Designing a minibinder against bacterial GroES

An isoleucine on a long loop is the landmark of this site on GroES, the bacterial co-chaperonin that caps GroEL. Hydrophobic residues on the target's strands offer a second surface. All structures and binding outcomes here are computed, and none has been measured.

Target sequence: MLKPLGDRVVIEPLKQEEVTASGIVLPEKAKEKPMQGTVVTVGRGRMENGKVIPLDVREGDTVLYSKYGGTEIKAEGKELLIMRESDILAVLQPAGEKELVTNG

Starting binder, 86 residues: GPDGYRPTEDEKRELAIVIVAAYLNAGPDDKARMRRYVRAMMAAATVAEAEAVLRDMADRNPELREMVDENGERLLEQMREVARRQ

Computed backbone of the complex, before any changes:
Amino acid sequence: MLKPLGDRVVIEPLKQEEVTASGIVLPEKAKEKPMQGTVVTVGRGRMENGKVIPLDVREGDTVLYSKYGGTEIKAEGKELLIMRESDILAVLQPAGEKELVTNG
Amino acid sequence: GPDGYRPTEDEKRELAIVIVAAYLNAGPDDKARMRRYVRAMMAAATVAEAEAVLRDMADRNPELREMVDENGERLLEQMREVARRQ
């Protein structure tokens, strides 16, 4: 089991899809395409002025991330990525805020 | 009505990807604002709500309007056409 240090996050990519979502047309000069994955584990946070700054992502979150910042790793037969939190672009669905049955 | 159509999770993900792509390629370097729009899109209950998210984004950042026109409006119209057929 990997435990990333600092501001690092371990991501399990969702399906190795060929490209971005269907139907999206990107300008040629703008080639960055977000990737999608699930957060497996997170570091304790970035140290800043003697304080630990917690990460904005949590285990189980579904996220969009930048592939350019990550490093491929293999752990127990799984293909994973380790990257900095800054390479995570957005949370699509927080693990703690997944669609739960609430009446209100 | 087609504006009341409930987008699937996959349809909302596609619209969220449009938001992220727009910010990465044309928008300001403001991840917090981008993330708020993504959250709002994933929470949209209807096509009309999803459209309102994109419209607000483009209104506040006109440089994103081209990407919204090329990708977001097409996806929203496709959802409305699905709703009319079903």
């Amino acid at each position: 089991m990997l435990k990333p240090l600092g501001d690092r996050v371990v991501i399990e990519p969702l399906k190795q899809e060929e490209v971005t979502a269907s139907g999206i047309v990107l300008p040629e000069k703008a080639k960055e395409k977000p990737m999608q994955g699930t957060v497996v584990t997170v570091g304790r946070g970035r140290m800043e002025n003697g304080k630990v700054i917690p990460l904005d992502v949590r285990e189980g979150d579904t996220v969009l991330y930048s592939k350019y910042g990550g490093t491929e790793i293999k752990a127990e037969g799984k293909e994973l990525l380790i990257m900095r939190e800054s390479d995570i672009l957005a949370v699509l669905q927080p693990a703690g805020e997944k669609e739960l049955v609430t009446n209100g | 009505g087609p504006d009341g159509y409930r987008p699937t999770e996959d349809e909302k993900r596609e619209l969220a990807i449009v938001i992220v792509a727009a910010y990465l390629n044309a928008g300001p370097d403001d991840k917090a604002r981008m993330r708020r729009y993504v959250r709002a899109m994933m929470a949209a209950a209807t096509v009309a709500e999803a459209e309102a998210v994109l419209r607000d984004m483009a209104d506040r950042n006109p440089e994103l309007r081209e990407m919204v026109d090329e990708n977001g409006e097409r996806l929203l119209e496709q959802m409305r056409e699905v709703a009319r057929r079903q």

Initially, binder I17, V18 and N71 meet that isoleucine, target I24, while binder helices 1 and 2 cover target L64, L89, A90 and L92. Each step makes substitutions in the current lead, the best binder so far.

1. Mutant: V20F/R35M; predicted classification: affinity-reducing. In the lead, binder V20 sits against target P34, L64 and L89, and binder R35 hydrogen-bonds to the backbone of target I88 and L89. The variant has no reliable pose. Phenylalanine may crowd the patch, and methionine cannot replace arginine's hydrogen bonds.

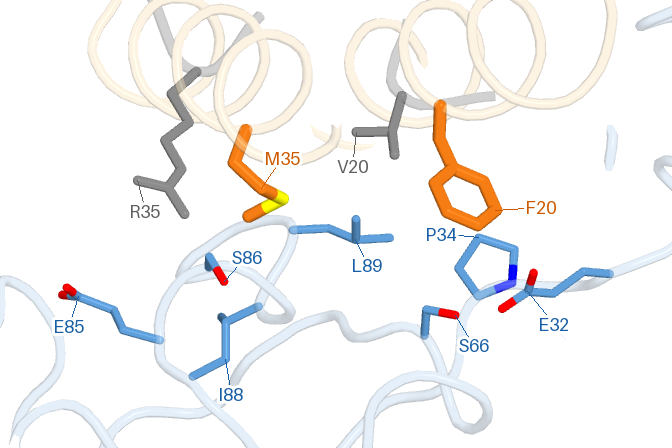
V20F/R35M near target P34, I88 and L89, with old side chains gray, new ones orange and target residues blue. Dashes in these pictures mark polar contacts in a single prediction; the text goes by what most predictions agree on, which may be fewer bonds.

2. V20E/K31Y is worth a look, because it is predicted to impair binding severely. No trustworthy pose emerges. Binder K31 only grazes target S86 and I88 in the lead, so the likelier cause is placing a charge in binder V20's hydrophobic surroundings.

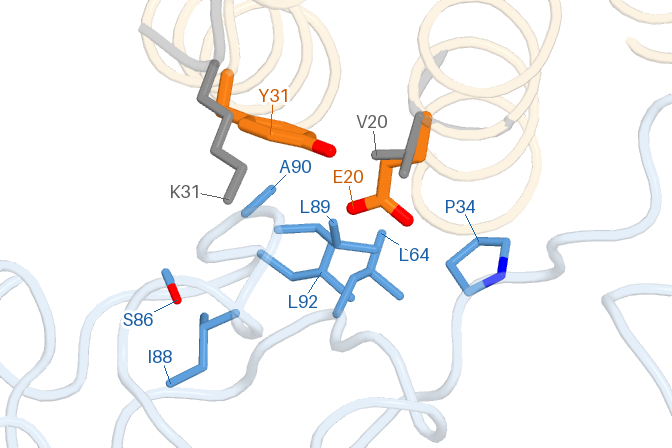
V20E/K31Y laid onto the earlier pose, near target P34, L64, S86 and L89.

3. So here's the deal with E14S/M34R/R35K: predicted binding stays about the same. Binder S14 loses the hydrogen bond to target S22. Binder K35 trades backbone bonds for a salt bridge with target D56, while binder R34 bonds to the backbone of target L89, possibly compensating. The lead is unchanged.

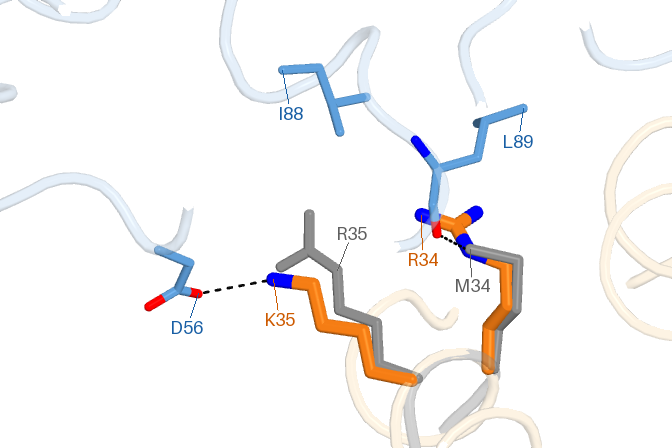
R35K/M34R near target D56, I88 and L89, with the old binder laid onto the new pose.

4. E14K/M67N is classed as affinity-neutral in the prediction. Binder K14 bonds to the backbone of target S22 and touches target I24, while binder N67 loses methionine's contact with target P27. The effects may be small or may cancel, and neither substitution is kept.

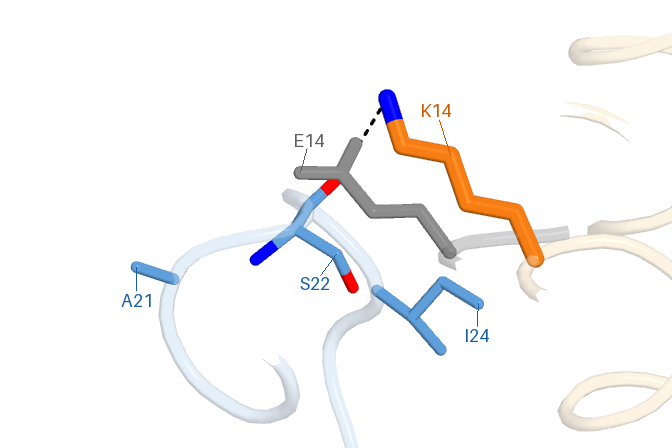
E14K beside target A21, S22 and I24.

5. K31T/R35V deserves a look, because it weakens predicted binding. The variant cannot be placed reliably. With binder K31 making little contact in the lead, the likely cost is at binder position 35, where valine has neither arginine's reach nor its hydrogen-bond donors.

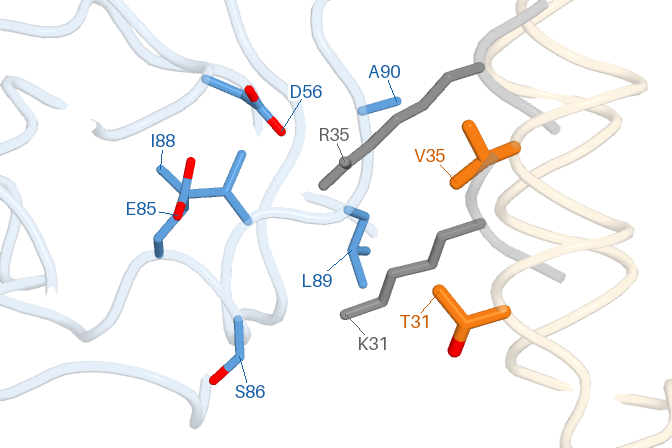
R35V/K31T near target S86, I88 and L89.

6. Here's the deal with E14F/D29K/N71D: it is predicted to bind far better, and becomes the current lead. Where binder E14 meets target A21 and S22, phenylalanine lies against target E18, V19, T20, V25 and L26 in a shifted pose. Binder E11 takes over bonding to target S22, binder D71 moves from target I24 and V25 to P27, and binder K29 makes no lasting contact. A ring for the loop to gather around plausibly explains the gain, though the substitutions are not separated.

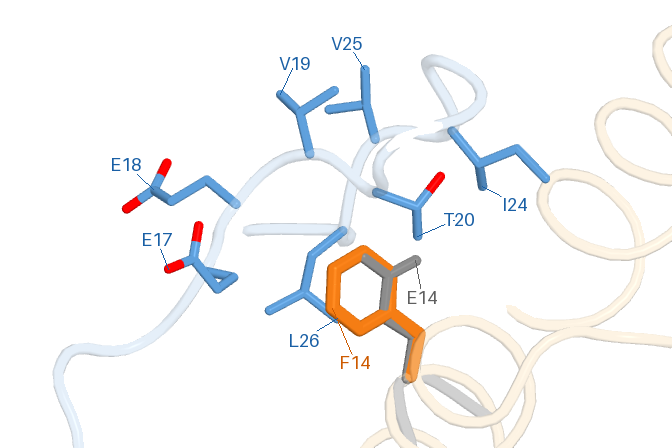
E14F among target V19, T20, V25 and L26, with the old binder laid onto the new pose.

7. Mutant: Y5F/I17D; predicted classification: strongly affinity-reducing. Binder I17 nestles against target L26, P34 and L64, whereas aspartate only skims target M35, Q36 and L64. Binder F5 gains contact with target S22, but the pose shifts and binder F14 loses target V19 and T20. A carboxylate probably suits this nonpolar patch poorly.

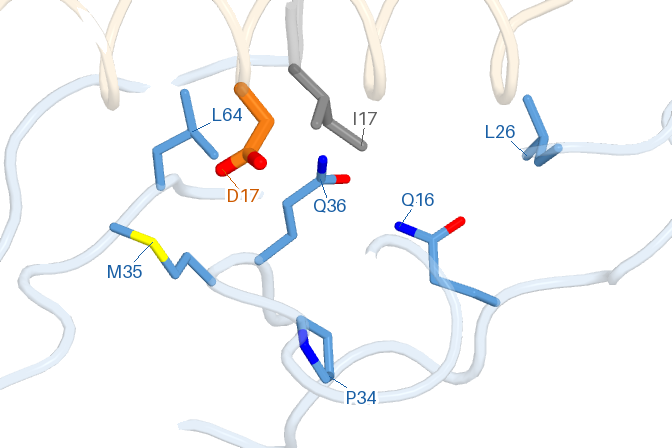
I17D near target L26, P34, Q36 and L64.

8. A16K/R36K merits attention, because it sharply impairs predicted binding. There is no dependable pose to inspect. In the lead, binder R36 has no stable target contact and binder A16 just reaches target L64 and L92, so a long, charged lysine may not fit beside those leucines.

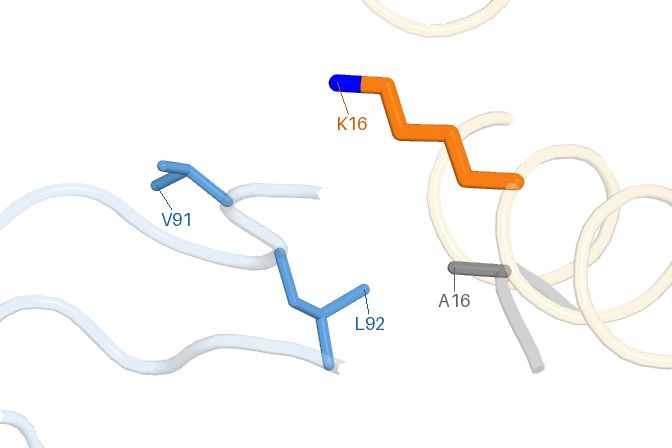
A16K near target V91 and L92.

9. The story with I17V/L24I is weaker predicted binding. Binder V17 keeps target P34 and L64 but trades L26 for K29 and K33, and binder I24 only brushes target P34 and L89, which leucine covers. The pose also shifts, suggesting that shape matters as well as hydrophobicity.

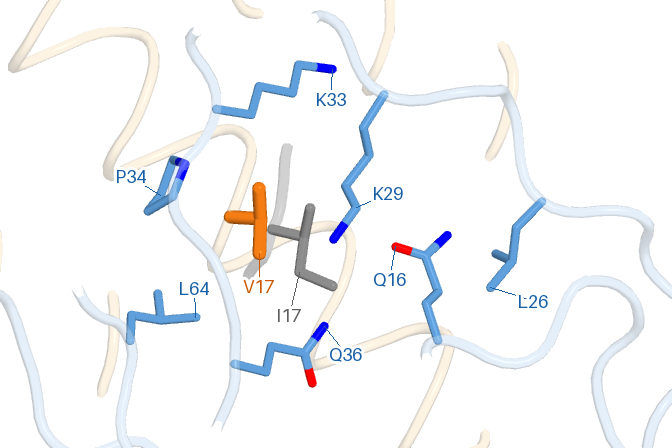
I17V near target L26, K29, P34 and L64.

10. F14Y/L75W/V82Y is predicted to be affinity-reducing. Binder Y14 gains a backbone hydrogen bond to target V25 but loses target E18, V19 and T20. On helix 4, binder W75 loses target P27, and binder Y82 loses target S22 and I24. The bigger side chains may fit the loop less well.

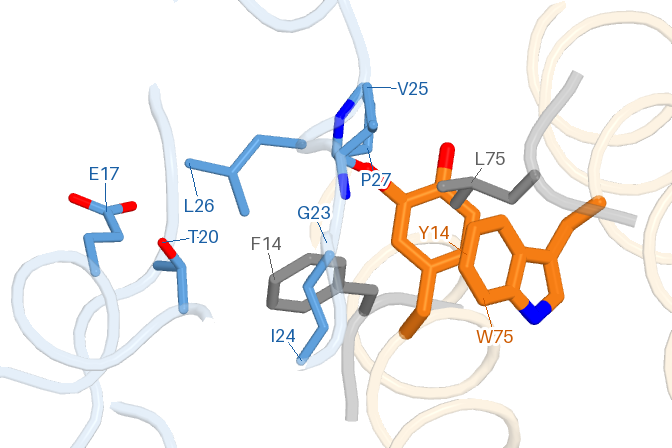
F14Y/L75W near target I24, V25, L26 and P27.

11. F14M/T46N is worth a look, because it improves predicted binding and becomes the current lead. Binder M14 keeps a flexible nonpolar chain against target V19, T20 and L26, while binder loop position 46 has no persistent target contact before or after. These contacts do not explain the gain.

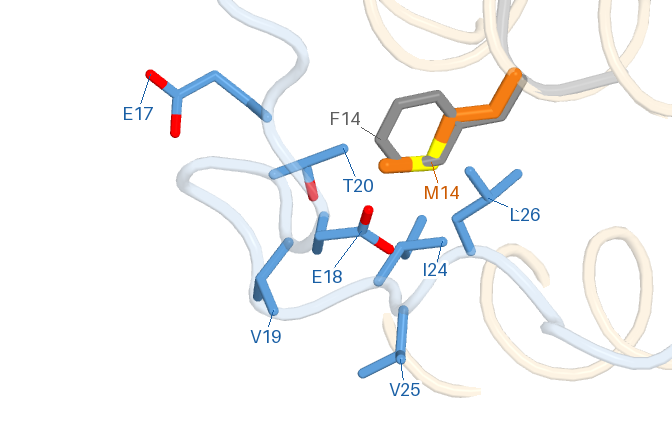
F14M beside target V19, T20 and L26.

12. So here's the deal with M14F/R74E: it is predicted to bind better, and takes over as lead. Binder F14 spans target E17 to T20 and I24 to L26, and binder E74 reaches target P27, which arginine does not hold. Since the previous step improves while removing phenylalanine, the ring alone cannot be credited.

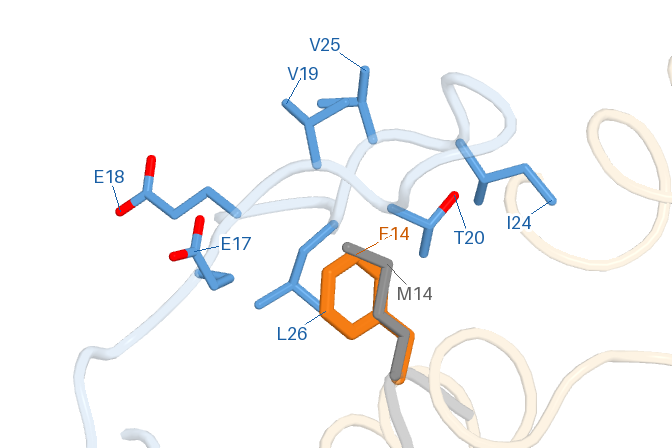
M14F among target E17 to T20 and I24 to L26.

13. Mutant: R6S/D10H/A21N; predicted classification: affinity-reducing. Binder S6 stays off the target, and binder H10 adds target E17 to its contact with target T20. Binder N21, like alanine, only grazes the loop, but binder N25 loses its backbone bonds to target K31 and E32. The added bulk at binder position 21 may nudge that segment away.

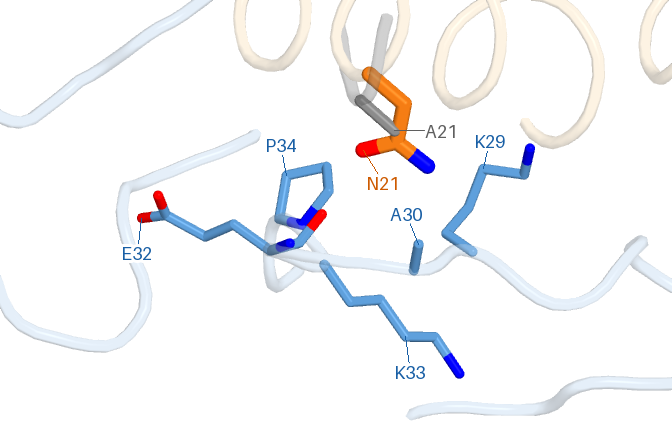
A21N near target K29, E32, K33 and P34.

14. M42S/Q78M deserves attention, because it greatly weakens predicted binding. In the lead, binder M42 rests on target L92, and binder Q78 touches target I24 and bonds to the backbone of target V25. No credible pose remains. Losing either the nonpolar reach or the bonding amide could be responsible.

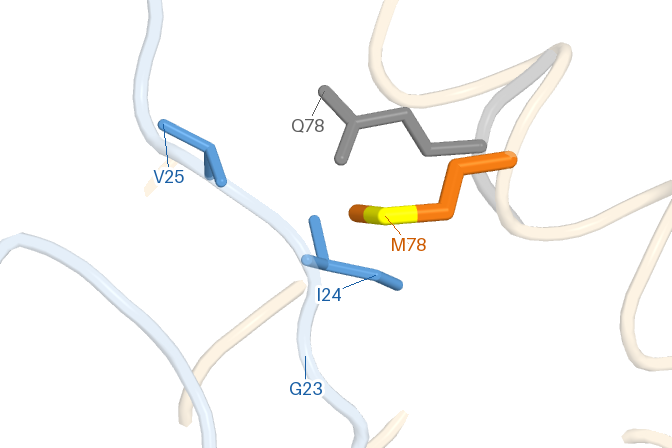
Q78M laid onto the earlier pose, near target G23, I24 and V25.

15. With R13N/V38I/M42I, the upshot is worse predicted binding. Binder N13 loses arginine's hydrogen bond to target Q36 and most of its contact with target L92, probably because it is too short. Binder I38 loosens against target A90, while binder I42 still meets target L92.

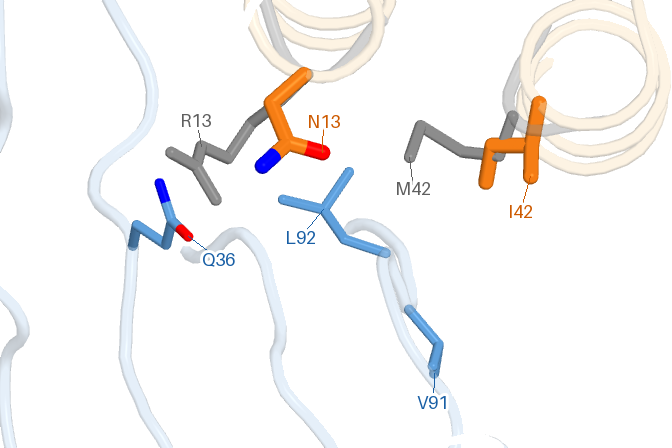
R13N/M42I near target Q36, V91 and L92.

16. R6K/R35E is predicted to be strongly affinity-reducing. Binder position 6 stays off the interface, while binder E35 loses the bonds to target I88 and L89, and binder K31 loses its bond to target S86. Glutamate cannot donate to backbone carbonyls, making it the likely cause.

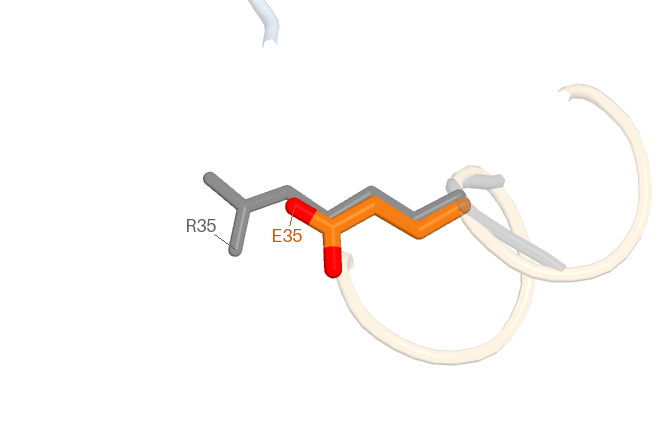
R35E with the old binder laid onto the new pose and no target residue close enough to draw.

17. A16V/D71P is worth a look, because it is predicted to impair binding severely. Binder V16 now presses on target L92 and binder M42 loses that contact, suggesting competition for space. Binder P71 retains target P27 and K29, but proline may distort helix 4.

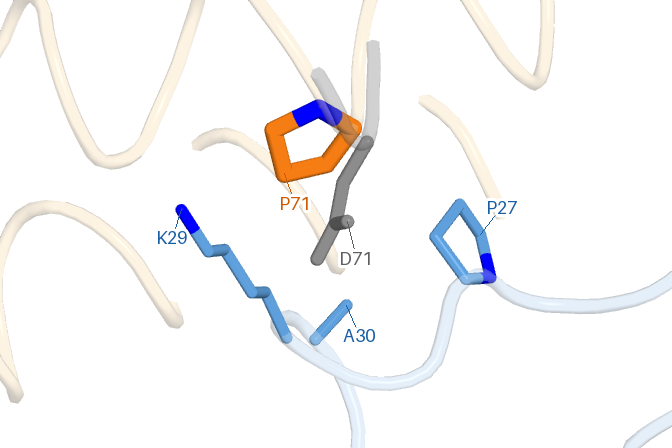
D71P near target P27, K29 and A30.

The best design is the one from step 12. It carries E14F/D29K/T46N/N71D/R74E, has a confidently modelled interface, and is predicted to bind far better than the start.

Final binder: GPDGYRPTEDEKRFLAIVIVAAYLNAGPKDKARMRRYVRAMMAAANVAEAEAVLRDMADRNPELREMVDEDGEELLEQMREVARRQ

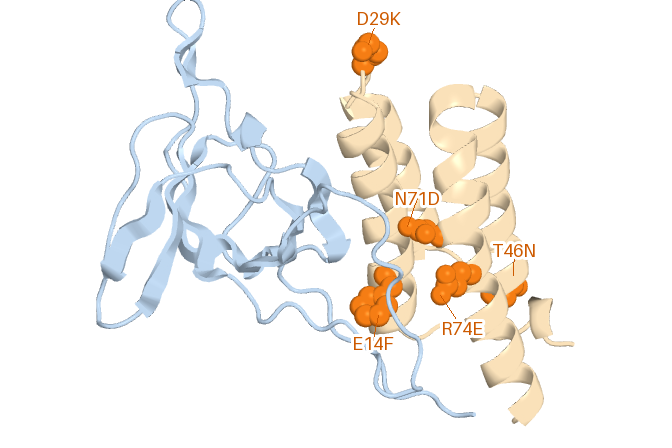
The final complex, with the target pale blue, the binder pale orange and side chains that differ from the start as orange spheres.

So what does GroES want? Along its loop, the predictions favor phenylalanine or methionine at binder position 14, supported by binder L75, M79 and V82. Against target P34 and the strands, they favor closely fitting nonpolar side chains: binder I17, V20, L24, V38 and M42. They also favor hydrogen-bond donors with reach, namely binder R35 and Q78 for the target backbone and binder R13 for target Q36.

The predictions disfavor acids at binder positions 17, 20 and 35, larger replacements for binder A16 and A21, bulky aromatics at binder positions 75 and 82, and proline within helix 4. Every step changes several residues together, so these preferences for individual positions remain inferences.